Side-chain changes in a minibinder against an Algoriphagus HD domain protein

The target was an HD domain-containing protein from an unclassified Algoriphagus.

Target sequence: MKGYRTLRKLVLSELEENLPKSLTYHGIDHTLDVMQVCNQYIRREKISEKDRYLLRVGAIVHDMGFLKGPVNHEEVGAGMAESILQKLGVDQEDIDQIKGLVMATKIPQTPRNYLQRILCDADLDYLGREDYPEISEKLYAELKYMKVISNARQWKEVQIDFLKAHHYHTPFAKKNREPQKQIWLEKLLKS

Starting binder sequence: MSPSEAELMREAREYADRVREAMAEYEKSKKSKGNSKESRRLIFELFELMKKLFWLMLRFLLRSQ

Predicted starting complex, target first:
């Protein structure tokens, strides 16, 4: 998988240099988490060598557009990825698939193929994990700081409605993440 | 604060206004019974905007630290 290690190093170096290490889940830790989850799917599902490459690159670059700002970050990130991959000599068909992976992570998620379903589920894997409350509290603190969430009741209602609206796409996540997500939803409803 | 930090803070404040507007539309849709499809659409839009605001705040905090 030529070029992957070079791309990985470039993107992670940019994230580390431009984001505080003690900051929240959505910095380099989120990118690493998504990469780890994607690697779990790769090991579990006998995914082809080409598709492993596409998925791993997609995971690394999917939030890269935030380095330029929040406006259309998925589209910006797809363009940034394309520029780098072209310089690395990656075939345009593969680049187009990677751009599709990045675009699929935009909420609401409407993945159109299996790799896109994997990346979408990896991007929101934490909703069905034990560490959801910790990540949720970090989000709440930041949103309060920016004065877009006023109090815990408002944040609870937002979480409830998002968890209700969200559905995992892969068989693995439906079996192994959806039940824990429902436990979190039930706890929020009773709190 | 440097000029680039000031620009990031202005972007964050403008984007926070967009998020507050989306929050208000979402809350309004919840009060309108029988509007569940619209409320579902709006909660997704709200989360996408909140995700973007979260990333913008990280960039600002990084530069200000």
């Amino acid at each position: 998988m030529k070029g992957y290690r070079t791309l990985r190093k470039l993107v992670l170096s940019e994230l580390e240099e431009n984001l505080p290490k003690s900051l929240t889940y959505h910095g380099i830790d989120h990118t690493l988490d998504v990469m780890q989850v994607c690697n779990q799917y790769i090991r579990r599902e006998k995914i082809s060598e080409k598709d492993r490459y596409l998925l791993r690159v997609g995971a690394i670059v999917h939030d890269m557009g935030f380095l330029k700002g929040p406006v259309n970050h998925e589209e910006v990130g797809a363009g940034m990825a394309e520029s780098i991959l072209q310089k690395l000599g990656v075939d345009q068909e593969d680049i187009d698939q990677i751009k599709g992976l990045v675009m699929a992570t935009k909420i609401p998620q409407t993945p159109r193929n299996y790799l896109q379903r994997i990346l979408c589920d990896a991007d929101l894997d934490y909703l069905g994990r034990e560490d959801y409350p910790e990540i949720s509290e970090k989000l709440y603190a930041e949103l309060k700081y920016m004065k877009v969430i006023s109090n815990a009741r408002q944040w609870k209602e937002v979480q409830i409605d998002f968890l209700k609206a969200h559905h995992y796409h892969t068989p693995f996540a439906k079996k192994n993440r959806e039940p824990q997500k429902q436990i979190w939803l039930e706890k929020l409803l009773k709190s | 604060m440097s000029p680039s930090e000031a620009e990031l803070m202005r972007e964050a404040r403008e984007y926070a206004d967009r998020v507050r507007e989306a929050m208000a539309e979402y809350e309004k849709s919840k009060k309108s019974k029988g509007n569940s499809k619209e409320s579902r659409r709006l909660i997704f839009e709200l989360f996408e905007l909140m995700k973007k605001l979260f990333w913008l705040m990280l960039r600002f905090l990084l530069r200000s630290q």

All structures and outcomes here were computed, and none was measured in an assay.

Step 1. Y26W altered the binder's first helix, where the tyrosine had hydrogen-bonded to target D161 and the E157 backbone. The variant was predicted to bind far more avidly than the starting design. The tryptophan gave up the backbone bond but kept the one to D161, and it packed against target E157, V158 and D161. Its broader ring probably covered this helical surface better while still donating a hydrogen bond. It became the baseline, the best design so far.

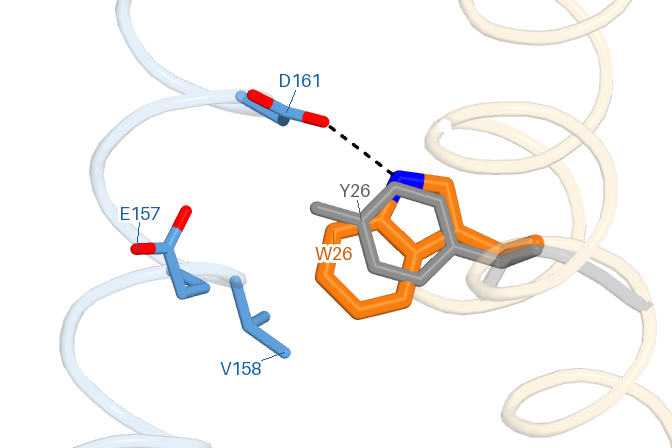
Y26W with target E157, V158 and D161, showing the old side chain in gray, the new one in orange and target residues in blue. Dashes in these pictures mark polar contacts in a single prediction; the text counts only contacts that most of the models share.

Step 2. M23I/L62K changed a first-helix methionine lying against target Q154 and V158, and a second-helix leucine touching target L19. The predicted effect on binding was favorable. The isoleucine met target I149 instead, and the lysine stretched along target N18, L19 and P20. A long chain with a charged tip may have suited this partly polar edge, although the two contributions could not be separated. Both changes were carried forward.

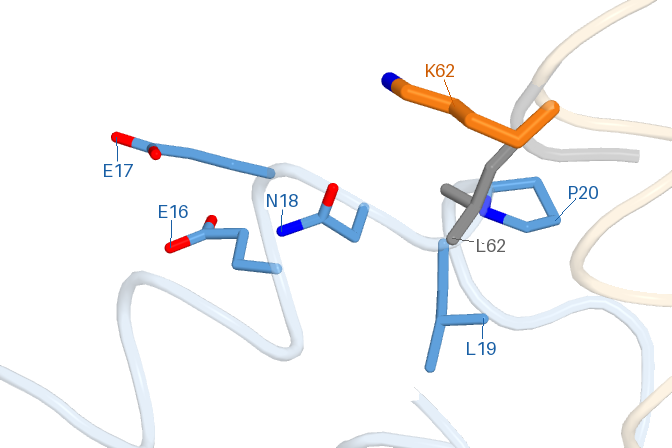
L62K with target residues E16 through P20.

Step 3. E48Y replaced a second-helix glutamate that packed on target I107 and hydrogen-bonded to its backbone, close to the like charge of target E74. The outcome was a large predicted loss of binding. The tyrosine touched target H73 and K106 and hydrogen-bonded to E74, but left I107. Binder I23, L46 and M50 also lost hydrophobic contacts, suggesting that the ring disturbed the wider fit. The baseline was kept.

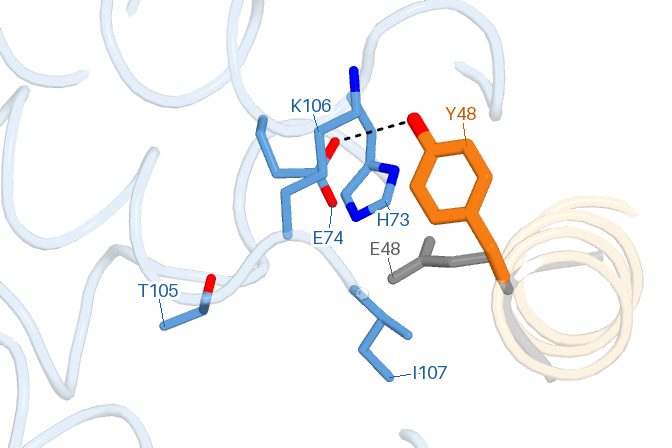
E48Y with target H73, E74, T105, K106 and I107.

Step 4. E11Q/W55M altered a glutamate that only grazed target P70 and a second-helix tryptophan resting on target L15, L19, G27, D63 and F66. The variant was predicted to bind less avidly than the baseline. The glutamine remained peripheral, and the methionine reached only target L19, H26 and F66. Poorer filling of the tryptophan's site was the likelier cause, though this pair did not isolate it. Neither change was kept.

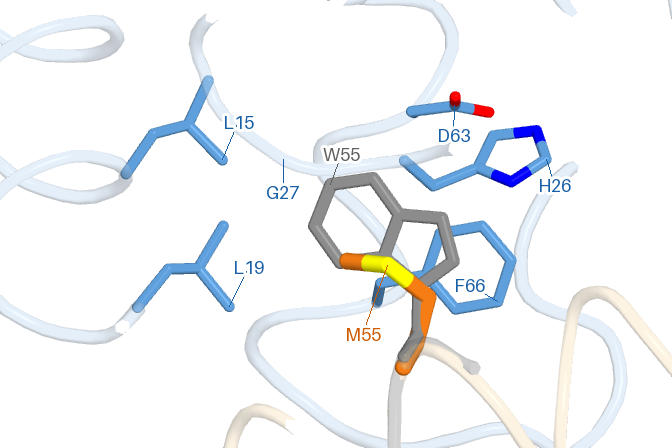
W55M with target L15, L19, H26, G27, D63 and F66.

Step 5. F44N/L58A changed two second-helix residues: the phenylalanine had touched target I107, P108, F162 and A165, and the leucine target P20 and H26. The computed effect was favorable. The asparagine retained I107 and P108, and the alanine retained P20. Elsewhere, binder A16, M50 and W55 gained target M146, V158 and H26, respectively. Smaller side chains may have let the helices settle, but the contacts did not clearly explain the gain. The pair entered the baseline.

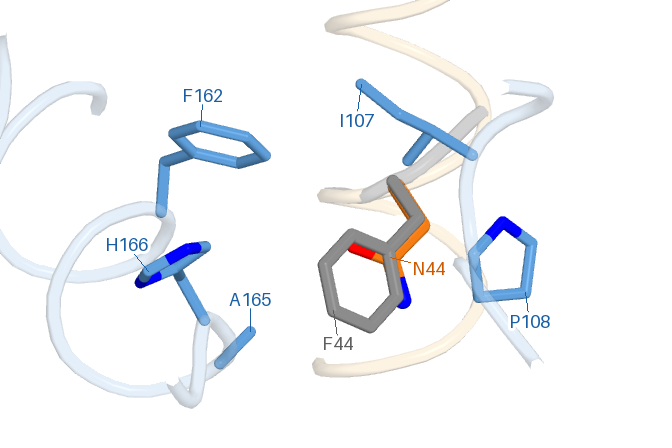
F44N with target I107, P108, F162, A165 and H166.

Step 6. W55T replaced the tryptophan, which now lay against target L19, H26, G27, D63 and F66. The result was a large loss of predicted binding. The threonine reached only F66, and binder A58 and L61 lost their contacts with target P20 and L23. Together with step 4, this suggested that the site needed a broad ring, which neither a flexible chain nor a short polar one could replace. The tryptophan stayed.

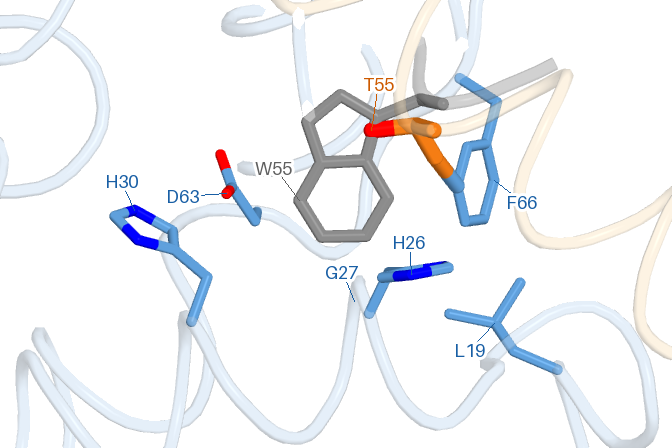
W55T with target L19, H26, G27, H30, D63 and F66.

Step 7. A16L/I23L changed two first-helix residues that packed on target M146 and I149, respectively. The variant was expected to bind far less avidly than the baseline. Leucine 16 only brushed target M146 and V148, while leucine 23 still met I149. Binder R20 and L53 both lost their packing on V148. Added bulk at 16 or altered branching at 23 may have spoiled the fit around this target loop. The pair was dropped.

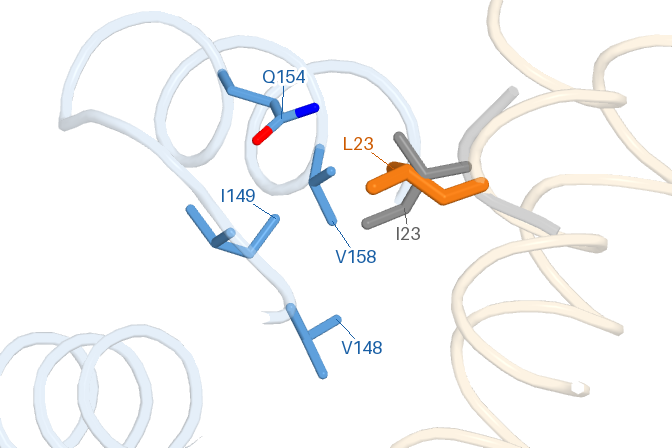
I23L with target V148, I149, Q154 and V158.

Step 8. K52I replaced a second-helix lysine that lay against target P70. The predicted effect was neutral. The isoleucine touched target F66 and H73 as well as P70, while binder E48 traded its packing on target I107 for a hydrogen bond to H73. The position apparently needed no charge, and extra hydrophobic contact brought no net benefit. The baseline was unchanged.

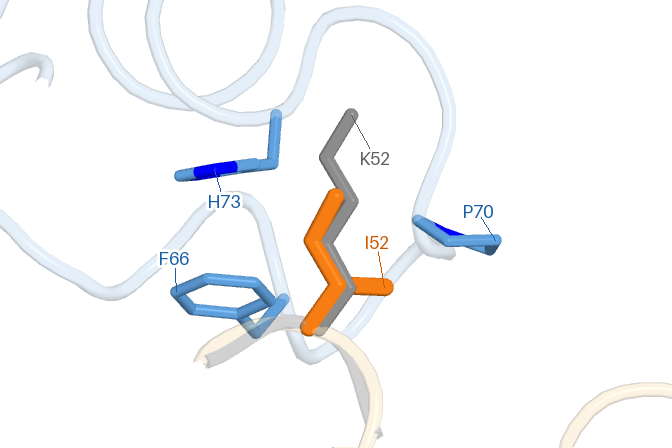
K52I with target F66, P70 and H73.

Step 9. A16G/R20Q changed the alanine on target M146 and a first-helix arginine that packed on target V148 and hydrogen-bonded to the M146 and K147 backbone. The outcome was no real change in predicted binding. The glycine made only marginal contact with V148, but the glutamine preserved the K147 bond and the V148 packing. A neutral hydrogen-bond donor therefore seemed sufficient at this loop. Neither change was adopted.

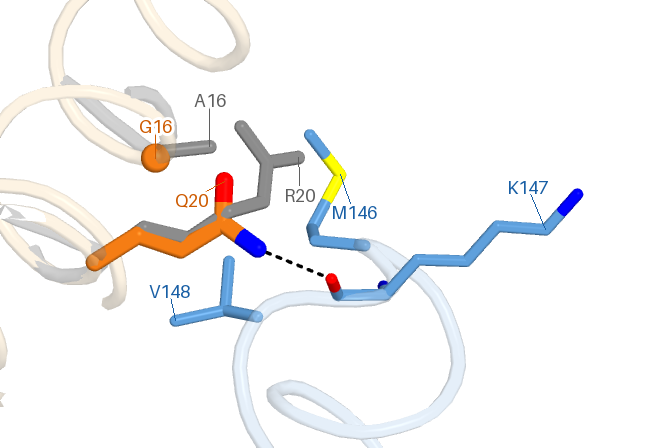
A16G/R20Q with target M146, K147 and V148.

Step 10. F54K replaced a second-helix phenylalanine nestled among target H26, L139, E142 and L143. The variant was predicted to bind less avidly than the baseline. The lysine touched L139 and E142 but formed no salt bridge with the latter, and neighboring binder W55 also lost target H26. A slender, charged chain probably filled this largely hydrophobic site less well than the ring. The phenylalanine was retained.

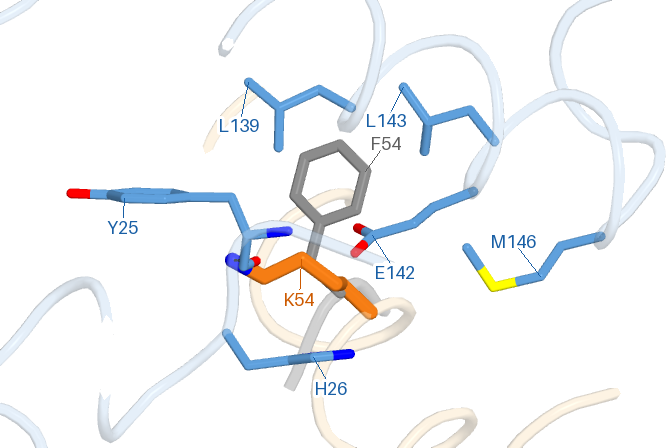
F54K with target Y25, H26, L139, E142, L143 and M146.

Step 11. K30D/F47W altered a first-helix lysine salt-bridged to target D161 and a second-helix phenylalanine packed on target V158 and F162. The computed effect was strongly unfavorable. The variant could not be placed reliably on the target, so its contacts were unknown. The aspartate might have repelled D161, the larger ring might have crowded its site, or both. The baseline stood.

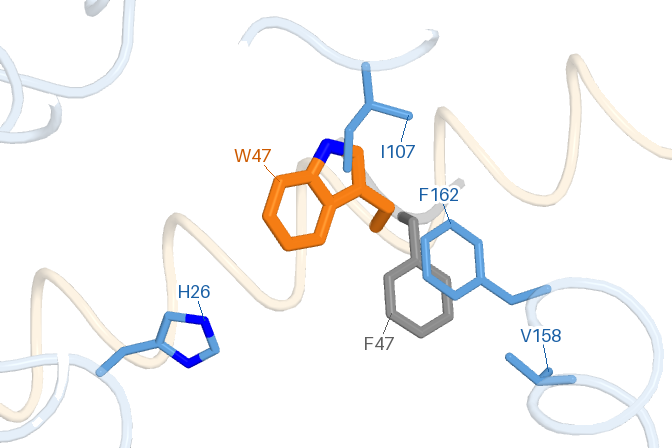
F47W, laid onto the earlier design's pose, with target H26, I107, V158 and F162.

Step 12. F47M/K52I changed the same phenylalanine on target V158 and F162, along with the lysine on target P70. The outcome was essentially unchanged predicted binding. The methionine kept only F162, and the isoleucine repeated its contacts from step 8. Because K52I alone had been neutral, position 47 appeared to accept a flexible hydrophobic chain in place of the ring. The pair was not carried forward.

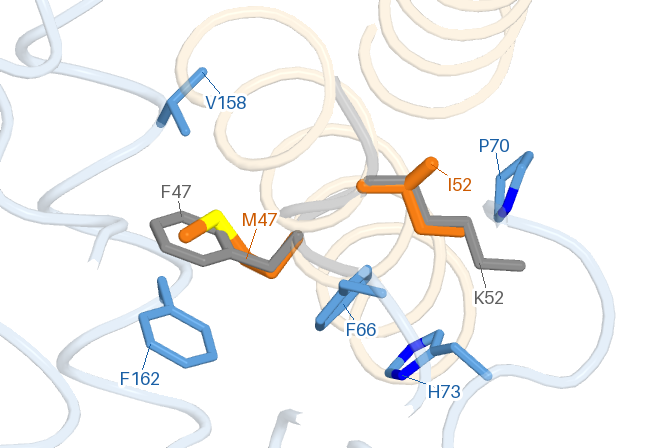
F47M/K52I with target F66, P70, H73, V158 and F162.

Step 13. A16E/I23V returned to the binder residues against target M146 and I149. The variant was expected to bind far less avidly than the baseline. The glutamate packed on target V148 instead of M146, and the valine only skimmed target V148, I149 and Q154. A larger, charged residue may have fitted this nonpolar surface poorly, or valine may have been too short. As in step 7, the causes could not be separated, and both changes were discarded.

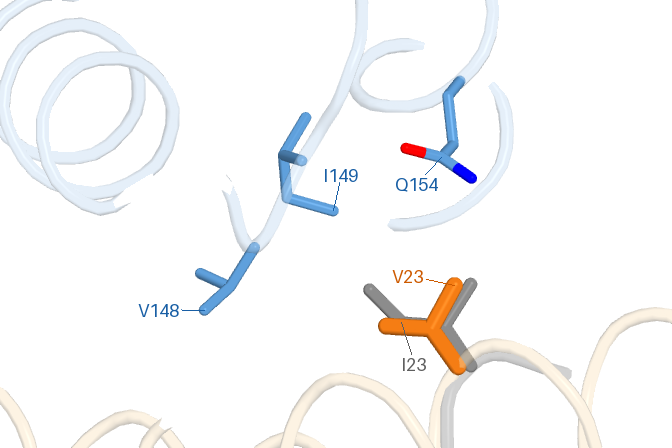
I23V with target V148, I149 and Q154.

Step 14. K51E reversed the charge of a second-helix lysine that packed on target F66 and formed a salt bridge with target D123. The predicted effect was neutral. The glutamate kept F66 but lost the bridge and lay near acidic target D63 and E74. Binder E48 left target I107 and gained a salt bridge to target K106. That may have compensated, but the contacts did not fully explain the tolerance. The lysine stayed.

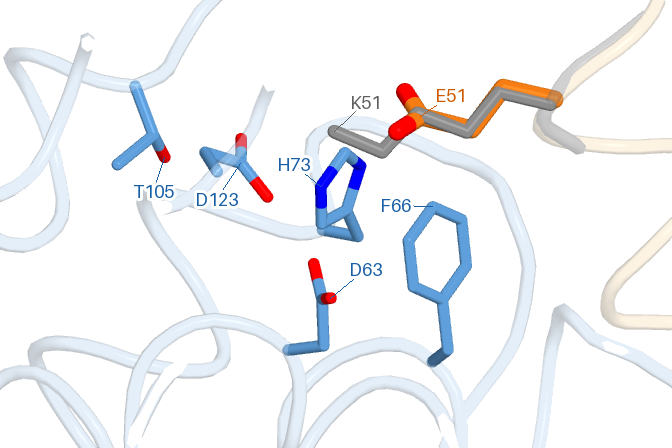
K51E with target D63, F66, H73, T105 and D123.

Step 15. E27G/R63K changed a first-helix glutamate hydrogen-bonded to target Q154 and a second-helix arginine hydrogen-bonded to target N18. The outcome was no appreciable change in predicted binding. Neither new residue held a consistent contact with the target. These peripheral bonds probably contributed little, perhaps because water competed for them. The baseline was retained.

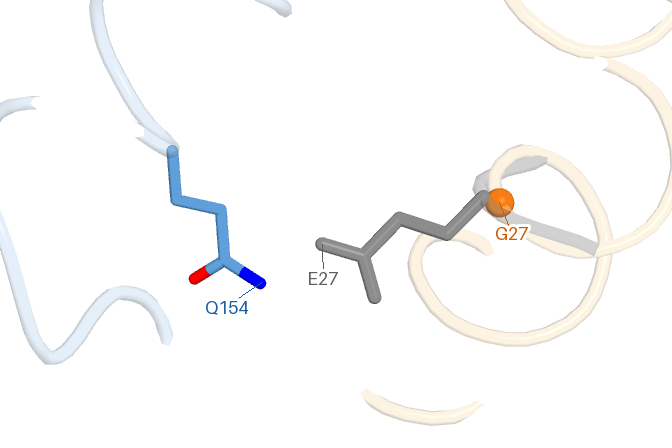
E27G with target Q154.

The best design overall was the step 5 variant, carrying M23I/Y26W/F44N/L58A/L62K. Its interface was modelled with confidence, and it was predicted to bind far better than the starting design.

Final binder sequence: MSPSEAELMREAREYADRVREAIAEWEKSKKSKGNSKESRRLINELFELMKKLFWLMARFLKRSQ

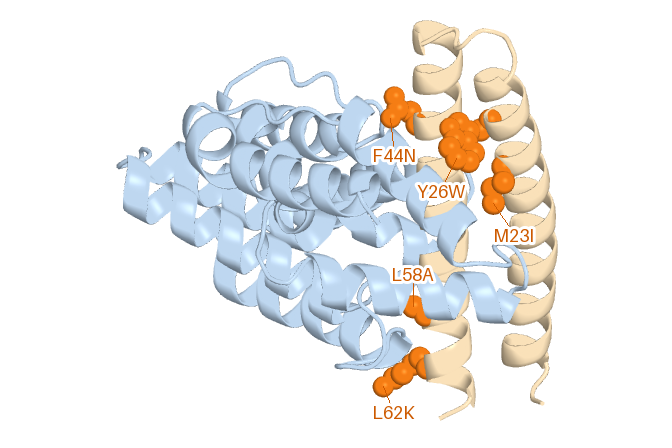
The final complex, with the target in pale blue, the binder in pale orange and side chains that differ from the start as orange spheres.

The predictions favored aromatic side chains at three binder positions: tryptophan at 26 against target E157, V158 and D161; phenylalanine at 54 among target H26, L139, E142 and L143; and tryptophan at 55 between target L19 and F66. Binder position 47, beside target F162, accepted phenylalanine or methionine. Near target M146 to I149, the predictions favored alanine or glycine at binder 16 with isoleucine at 23. Asparagine at 44, alanine at 58 and lysine at 62 were also favored, though each was tested only within a pair.

The predictions argued against smaller, nonaromatic residues at binder 55, lysine at 54, tyrosine in place of glutamate at 48, and the combinations A16L/I23L, A16E/I23V and K30D/F47W. Binder positions 20, 27, 51, 52 and 63 tolerated the changes tried. Overall, this target appeared to want well-fitted rings and closely matched side-chain size more than any particular peripheral hydrogen bond.